# Side-chain replacements in a nanobody against a Solimonas DUF4224 protein

The target is a DUF4224 domain-containing protein from Solimonas, possibly just one domain of it.

Target sequence: MFLTDEEIESLTRKKQHAAQARALDAIGLKYAMRGDGSLVVLHSAVEALLNPDTKRKPKPAIPEPNWDAIR

The binder is a 124-residue nanobody, starting from this sequence: QVQLVESGGGLVQAGGSLRLSCAASRRPSVLYDFAWFRQAPGKEREFVAKIRHLYGTITYGDSVKGRFTISRDKGKNTVYLQMDSLKPEDTAVYYCAAREYSIAGGKLTPTLYWGQGTQVTVSS

Here is the predicted structure of the unmutated complex.
Amino acid sequence: MFLTDEEIESLTRKKQHAAQARALDAIGLKYAMRGDGSLVVLHSAVEALLNPDTKRKPKPAIPEPNWDAIR
Amino acid sequence: QVQLVESGGGLVQAGGSLRLSCAASRRPSVLYDFAWFRQAPGKEREFVAKIRHLYGTITYGDSVKGRFTISRDKGKNTVYLQMDSLKPEDTAVYYCAAREYSIAGGKLTPTLYWGQGTQVTVSS
């Protein structure tokens, strides 16, 4: 399952495909390019960035990180 | 900006049920979590439940497992908390929260949004 063009724009905060690619490169997110220059980004690639320890589940001694710190 | 509005709180007898709703003013980007937290008077805010939007992965706090159920309605930008078998110790202000990620300054950066809270009171 891939991100839509709108989702890529929202994530990268850029409208131009080249700028989107540079933003993804900056955070190390893998992508491919279509023939029209638009990007292909897998949902699984994004999920891995958000939860790098996804096999490790919910015995954290503390609540989810950053929920209180960004009030 | 995302504004979150909770509803469904109220007074209920122990053993009863309530369903909380949280409406988002717009759909956050695909890269977000919705969560419920609660805070009783004189206590720290406690994690209740989280749902990751992308795959719908759900996590519960230990004190509510088996009694509470988080769910969502993709079409309405709404998240729910079904609270069953309520106990007096569930009495708290319940907050909806969202964590939305975007790239800013070359980093994946979260923005956190909180609702105003809705009071849940469980009488013994």

The site includes helical target residues such as Leu11, Ile27, His43, Glu47 and Leu50, along with Trp67 in a loop near the C-terminus. Numbering is sequential along each chain and follows no antibody scheme. All structures and outcomes here are computed, not measured. Each mutant is built on and compared with the best design so far, called the current lead.

## Leu54Thr/Ala98Val/Tyr101Gly/Gly106Ala

The binder's Leu54 (CDR2) packs against target His43, and Tyr101 (CDR3) against target Leu50. Also in CDR3, Ala98 grazes target Trp67, and Gly106 target Ala26 and Ile27. Is this mutant predicted to bind more weakly?

Prediction: Yes, far more weakly. No reliable pose emerges. Losing the tyrosine ring may matter, but the four replacements cannot be separated.

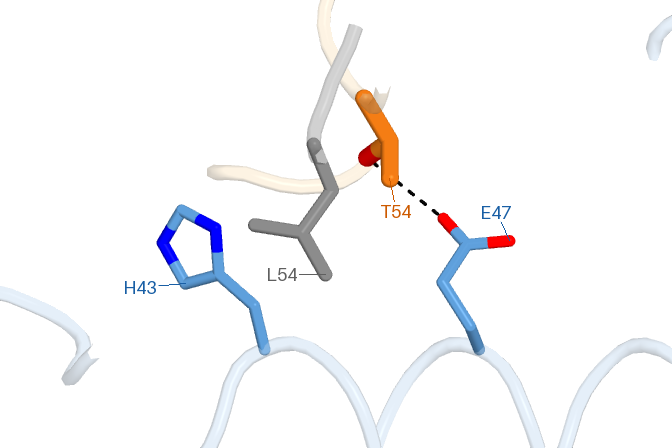
Leu54Thr beside target His43 and Glu47, with the old side chain gray, the new one orange and target residues blue. Only one of the repeated predictions is pictured each time, with dashes for its possible hydrogen bonds; some don't hold up in repeat predictions, and the text doesn't count them.

## Leu31Tyr/Leu54Ala

The binder's Leu31 (CDR1) rests on target Leu11, Val46 and Leu50, and Leu54 on target His43. Do these replacements hurt or help predicted binding?

Prediction: They hurt, and the pose becomes uncertain. Tyrosine may crowd the hydrophobic patch, or alanine may leave a gap.

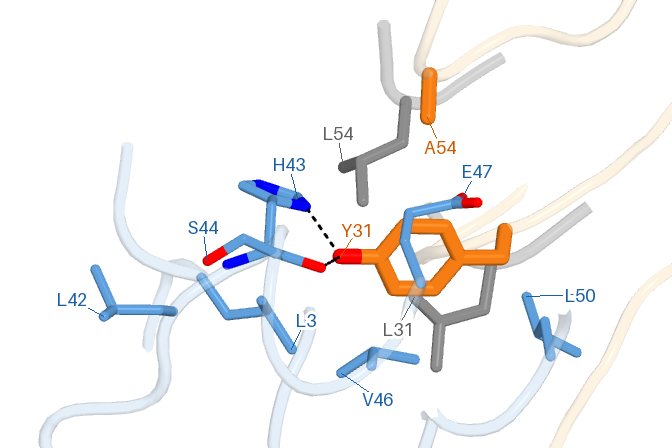
Leu31Tyr/Leu54Ala with target residues including His43, Val46 and Leu50.

## Asp33Glu/Arg52Trp

The binder's Asp33 (CDR1) lies against target Trp67. Arg52 (CDR2) forms a salt bridge with target Glu47, packs on Leu50 and hydrogen-bonds to Asn51. Does this pair do anything to modelled binding?

Prediction: Not really. Glu33 stays on Trp67, Trp52 makes no lasting contact, and binder Ser29 picks up target Ser10. The salt bridge seems dispensable here, though compensation is possible.

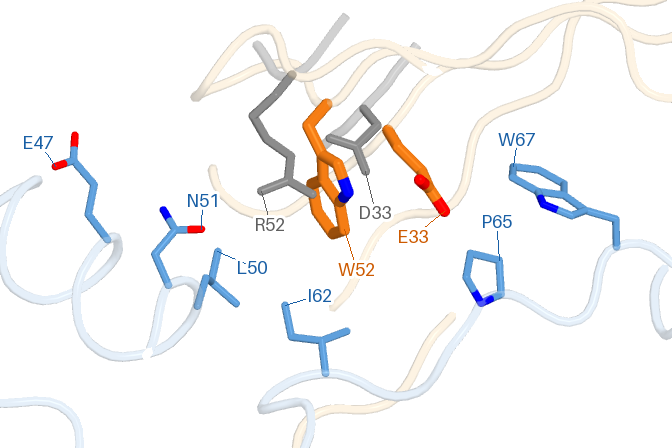
Asp33Glu/Arg52Trp with target Glu47, Leu50, Asn51 and Trp67.

## Leu112Asp

The binder's Leu112 (CDR3) packs against target Trp67. True or false: this mutant is expected to bind less well than the current lead.

Prediction: False; it binds about as well. Asp112 only brushes the ring, suggesting that the leucine's packing contributes little.

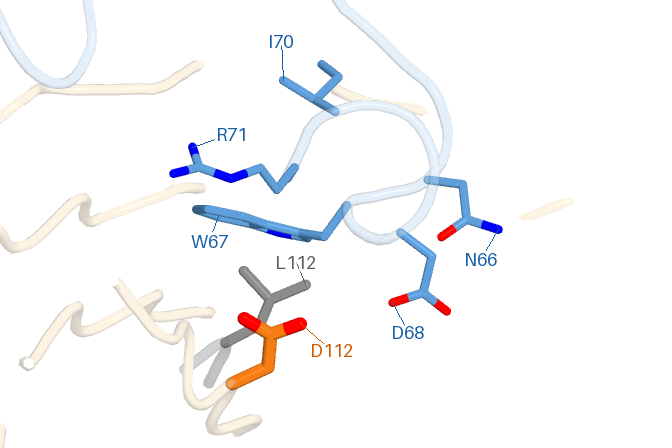
Leu112Asp near target Trp67, Asp68 and Ile70.

## Leu31Ala/Ser102Thr/Pro110Ala/Leu112Asn

The binder's Leu31 covers target Leu11, Val46 and Leu50. In CDR3, Ser102 meets target Arg13, Leu112 meets target Trp67, and Pro110 has no stable contact. Suppose all four are replaced. Is that a predicted upgrade?

Prediction: Yes, and this mutant becomes the current lead. Thr102 keeps Arg13, Ala31 and Asn112 touch the target only lightly, and Ala110 stays clear. Binder Ser29 gains target Ser10, and binder Leu108 gains target Ile27. Smaller side chains may let the loops settle, but no replacement can take individual credit.

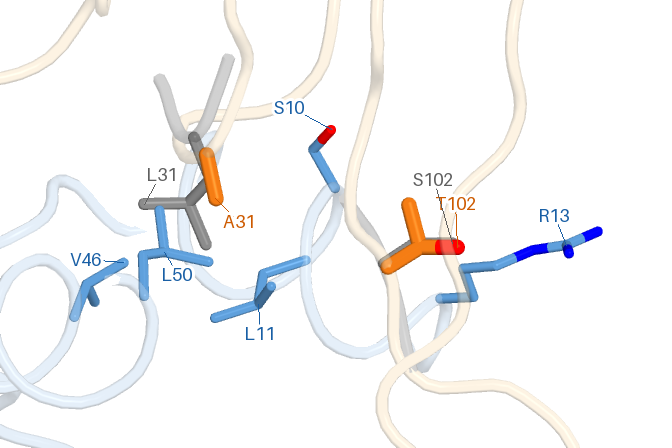
Leu31Ala and Ser102Thr with target Leu11, Arg13, Val46 and Leu50.

## Leu54Ile

The binder's Leu54 now packs on target His43, Val46 and Glu47. Should its isomer be considered a predicted downgrade?

Prediction: Yes, a downgrade. Ile54 keeps His43 and Val46 but loses Glu47. Branching closer to the backbone probably suits this helix face less well.

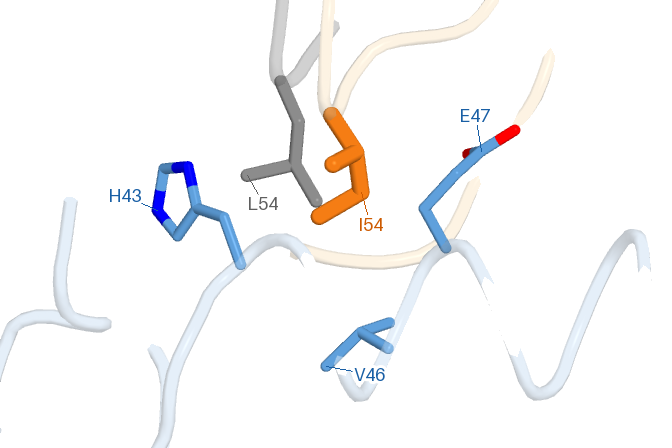
Leu54Ile against target His43, Val46 and Glu47.

## Val30Trp/Thr102Ile

The binder's Val30 (CDR1) sits on target Leu3 and Glu7, and Thr102 on target Arg13. Is this mutant a weaker binder in the model?

Prediction: Yes, much weaker, with no dependable pose. Tryptophan may be too bulky for valine's place, though losing the threonine hydroxyl could also contribute.

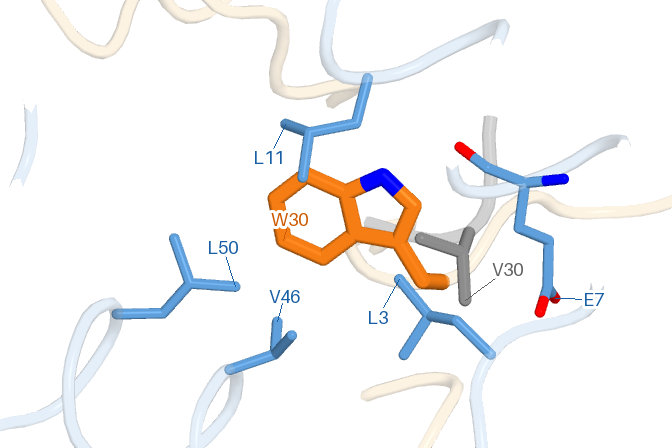
Val30Trp with target Leu3, Glu7 and Leu11.

## Asp33Ile

The binder's Asp33 contacts target Trp67. Does a hydrophobic replacement hurt or help expected binding?

Prediction: It hurts. The pose shifts and Ile33 loses steady contact, while binder Asn112 settles against Trp67. A neighboring aromatic ring apparently does not guarantee that a greasier residue will fit.

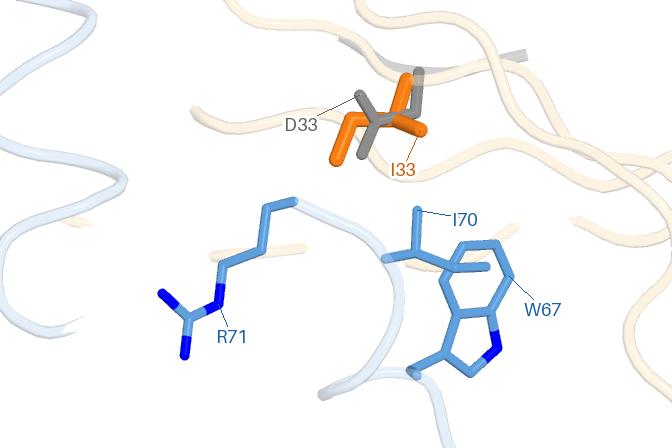
Asp33Ile with target Trp67, Ile70 and Arg71.

## Leu54Phe/Tyr101His/Ile103Phe/Leu108Ala

The binder's Ile103 (CDR3) makes a backbone-to-backbone hydrogen bond with target Leu11 and packs among Thr12, Ala23, Leu24 and Ile27. Binder Leu54 touches target His43, Val46 and Glu47; Tyr101, target Leu50; and Leu108 (CDR3), target Ile27 and Leu49. Do these replacements affect predicted binding?

Prediction: Yes, they weaken it greatly, leaving no trustworthy pose. Reshaping so many packed side chains probably spoils the fit, with the culprit unknown.

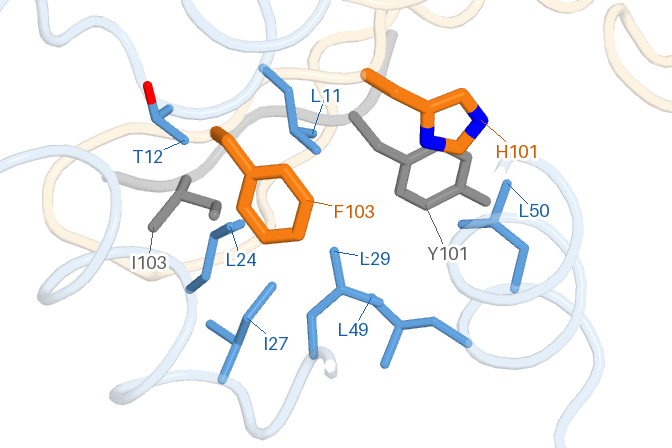
Tyr101His and Ile103Phe laid onto the earlier design's pose, with target Leu11, Leu24, Ile27 and Leu50.

## Ala97Met/Lys107Leu

In CDR3, the binder's Ala97 packs on target Trp67 and Lys107 skims target Ile27. True or false: modelled binding falls below the current lead's.

Prediction: True. Both positions keep their contacts, but the pose moves. Binder Ala35 loses Trp67, while binder Phe37, Phe47 and Arg99 gain target Ile70, Trp67 and Pro65, respectively. Methionine may be displacing the tryptophan, although it is not tested alone.

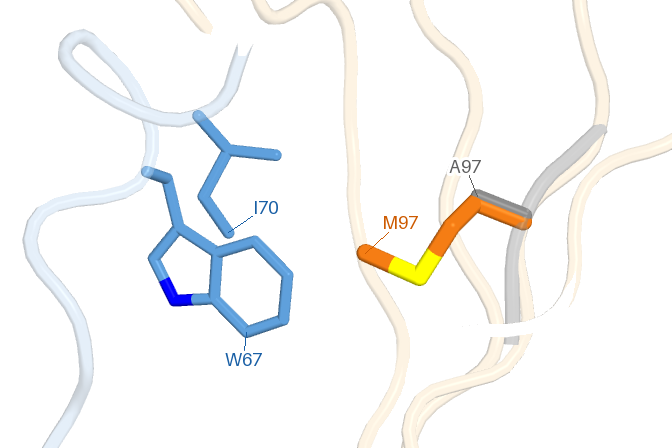
Ala97Met with target Trp67 and Ile70, the old binder laid onto the new pose.

## Ser29His/Asp33Tyr/Tyr55Phe/Ala97Leu

The binder's Ser29 (CDR1) touches target Ser10, while Asp33 and Ala97 flank target Trp67. Binder Tyr55 (CDR2) packs on target His43 and Glu47 and hydrogen-bonds to the Ser44 backbone. Would swapping all four upgrade predicted binding?

Prediction: No, it is a steep downgrade, and the pose is unresolved. Phenylalanine cannot make that hydrogen bond, and added bulk may crowd Trp67.

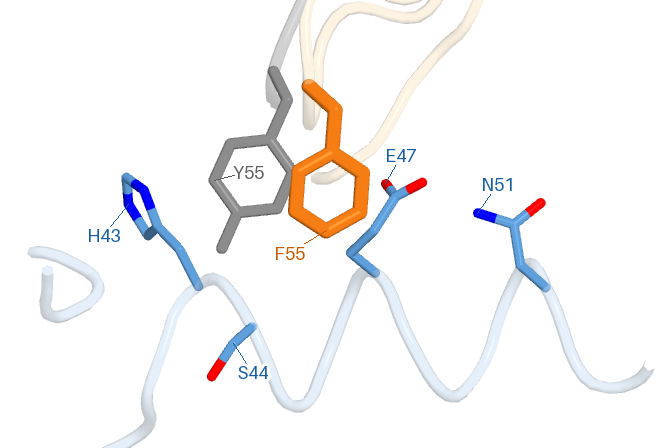
Tyr55Phe laid onto the earlier design's pose, with target His43, Ser44 and Glu47.

## Ala104Asp/Thr109Val

In CDR3, the binder's Ala104 grazes target Arg13, and Thr109 has no persistent contact. Is this mutant a computed downgrade?

Prediction: No, an upgrade, and it becomes the current lead. Asp104 still only grazes Arg13 and Val109 stays clear, but binder Val30 gains a backbone hydrogen bond to target Ser10. A negative charge near arginine could help, though no salt bridge appears and either replacement may be responsible.

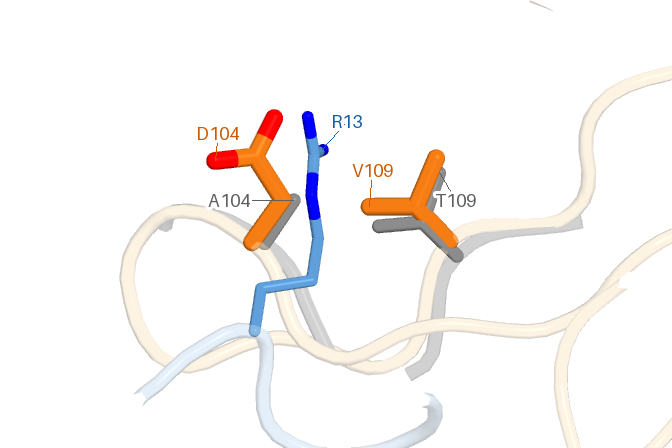
Ala104Asp/Thr109Val with target Arg13.

## Asp33Glu/Tyr55Leu/Tyr101Ser/Asn112Met

The binder's Tyr55 packs along target His43, Ser44 and Glu47 and bonds to the Ser44 backbone. Binder Tyr101 covers target Leu50, Asp33 contacts target Trp67, and Asn112 brushes it. Is this mutant expected to bind more weakly?

Prediction: Yes, by a wide margin. Leu55 keeps only Glu47, and Ser101 scarcely reaches target Leu11 and Leu50. Met112 packs on Trp67, but Glu33 loosens, binder Trp114 lets go of it, and Val30's hydrogen bond disappears. Losing both tyrosines is a plausible cause.

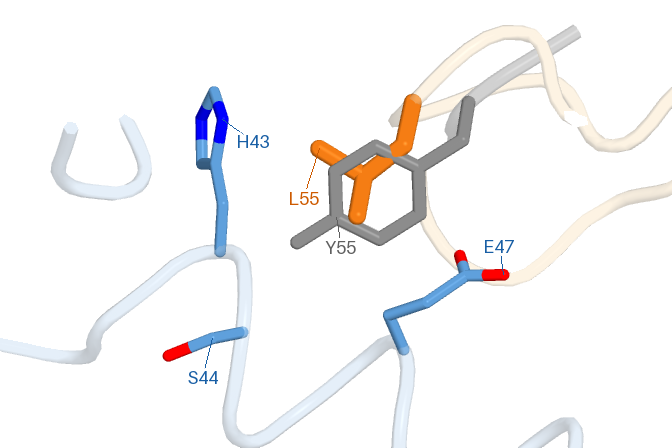
Tyr55Leu with target His43, Ser44 and Glu47.

## Tyr55Met/Tyr101Gln/Leu108Glu/Asn112Tyr

The binder's Tyr55 holds target His43, Ser44 and Glu47; Tyr101, target Leu50; and Leu108, target Ile27 and Leu49. Binder Asn112 skims target Trp67. Does this set hurt or help modelled binding?

Prediction: It hurts badly. Met55 retains only Glu47, Gln101 hydrogen-bonds to the Leu50 backbone, Glu108 moves onto Leu50, and Tyr112 packs on Trp67. Val30 loses its hydrogen bond. New salt bridges, binder Arg27 to target Glu6 and binder Lys50 to target Asp53, seemingly cannot repay the lost packing.

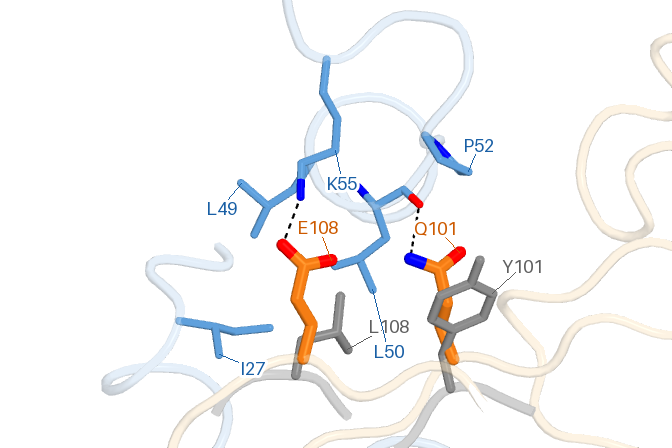
Tyr101Gln and Leu108Glu with target Ile27, Leu49 and Leu50.

## Lys50Phe/Ala98Tyr

The binder's Lys50 (CDR2) has no steady contact, and Ala98 just reaches target Trp67. Do aromatics here change predicted binding?

Prediction: Yes, they weaken it sharply. Neither ring adds contact. Binder Ser29 and Val30 lose target Ser10, and Tyr55 leaves target His43 for Asn51 and the Glu47 backbone. The bulk may act indirectly by disturbing the binder's loops.

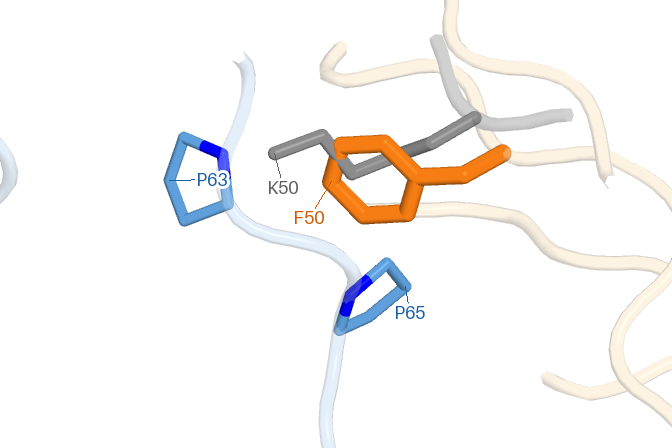
Lys50Phe with target Pro63 and Pro65.

## Asp33Leu/Leu108Gly

The binder's Asp33 adjoins target Trp67, and Leu108 rests on target Ile27 and Leu49. True or false: this mutant is predicted to bind less well.

Prediction: True, far less well, and no convincing pose forms. Glycine removes hydrophobic packing and may loosen CDR3, while leucine may share isoleucine's difficulty at 33.

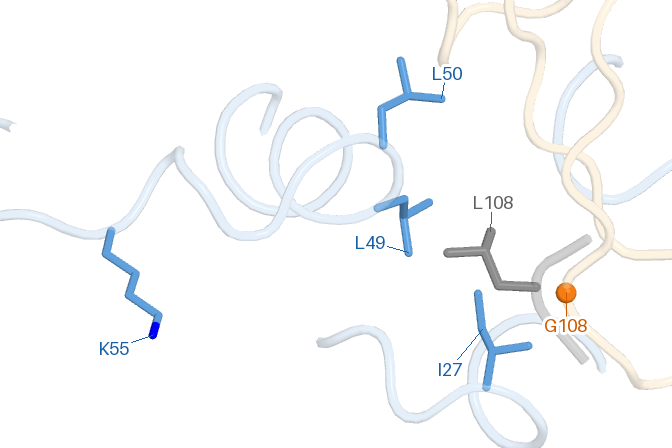
Leu108Gly with target Ile27, Leu49 and Leu50.

## Leu54Met

The binder's Leu54 spans target His43, Val46 and Glu47. Suppose methionine takes its place. Is that an expected upgrade?

Prediction: No, a large downgrade. Met54 keeps Val46 and Glu47 but loses His43. Since isoleucine also drops a contact, leucine's particular shape probably matters more than hydrophobicity alone.

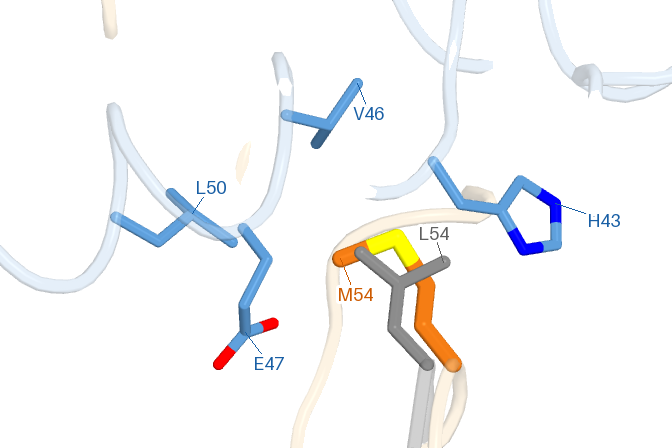
Leu54Met with target His43, Val46 and Glu47.

## Asp33Ile

The binder's Asp33 still contacts target Trp67, but the current lead now carries Ala104Asp/Thr109Val. Is isoleucine a predicted downgrade on this background?

Prediction: Yes. Ile33 does pack on Trp67 this time, but binder Val30 trades its hydrogen bond to target Ser10 for contact with Leu11. The two results suggest that aspartate helps position CDR1.

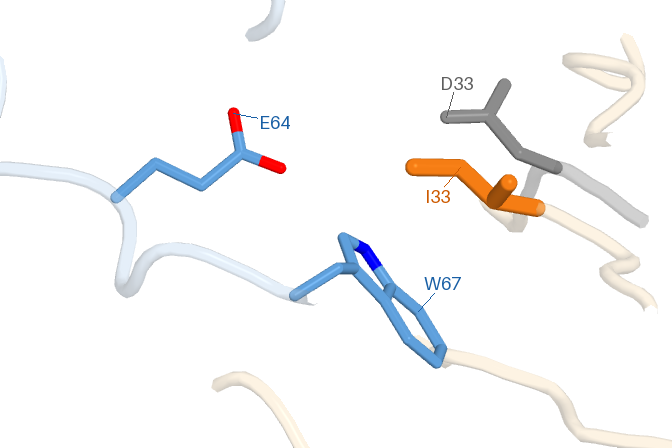
Asp33Ile with target Glu64 and Trp67.

## Tyr32His

The binder's Tyr32 (CDR1) has no stable contact with the target. Does histidine make a weaker binder in the model?

Prediction: Not weaker; stronger, in fact, so this mutant becomes the current lead. His32 also stays off the target, and the contacts do not explain the gain.

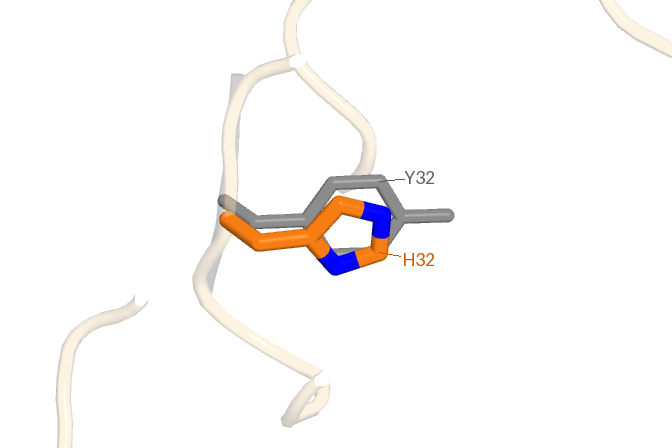
Tyr32His, with no target residue close enough to be drawn.

## The resulting design

The best design overall carries Leu31Ala/Tyr32His/Ser102Thr/Ala104Asp/Thr109Val/Pro110Ala/Leu112Asn. It is predicted to bind far better than the start, with a confidently modelled interface. Binder Lys50 and framework Arg45 now form salt bridges with target Glu64 and Asp68, respectively, and binder Asn112 rests on target Ile70.

Final sequence: QVQLVESGGGLVQAGGSLRLSCAASRRPSVAHDFAWFRQAPGKEREFVAKIRHLYGTITYGDSVKGRFTISRDKGKNTVYLQMDSLKPEDTAVYYCAAREYTIDGGKLVATNYWGQGTQVTVSS

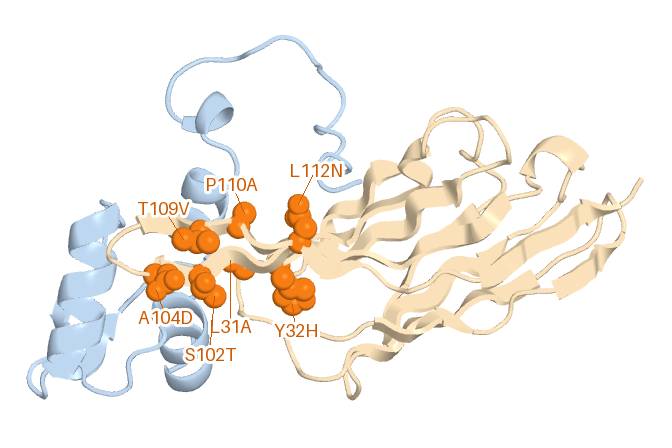
The whole final complex, with the target pale blue, the binder pale orange and side chains that differ from the start as orange spheres.

## What this target wants from a binder

On the target's His43–Leu50 helix, the predictions favor leucine at binder position 54, where isoleucine and methionine each fall short. They also favor keeping Tyr55 for its ring and hydrogen-bonding hydroxyl, Tyr101 over target Leu50, and aliphatic Ile103 and Leu108 around target Ile27. Those four are only replaced in combinations, so their individual importance is less certain.

Around target Trp67, the predictions favor small Ala35 and Ala97, aromatic Phe37, and Asp33, with glutamate tolerated there in one pairing. Binder positions 52 and 112 appear more forgiving. Near target Leu3 to Arg13, compact Ser29, Val30, Ala31 and Thr102 accompany the best results.

The changes to avoid are hydrophobic replacements at 33, loss of the packed tyrosines and leucines at 54, 55, 101 and 108, and, more tentatively, added bulk at 30, 31, 50, 97 or 98. The predicted gains come from preserving the main contacts while making modest replacements at or beyond the edge of the interface.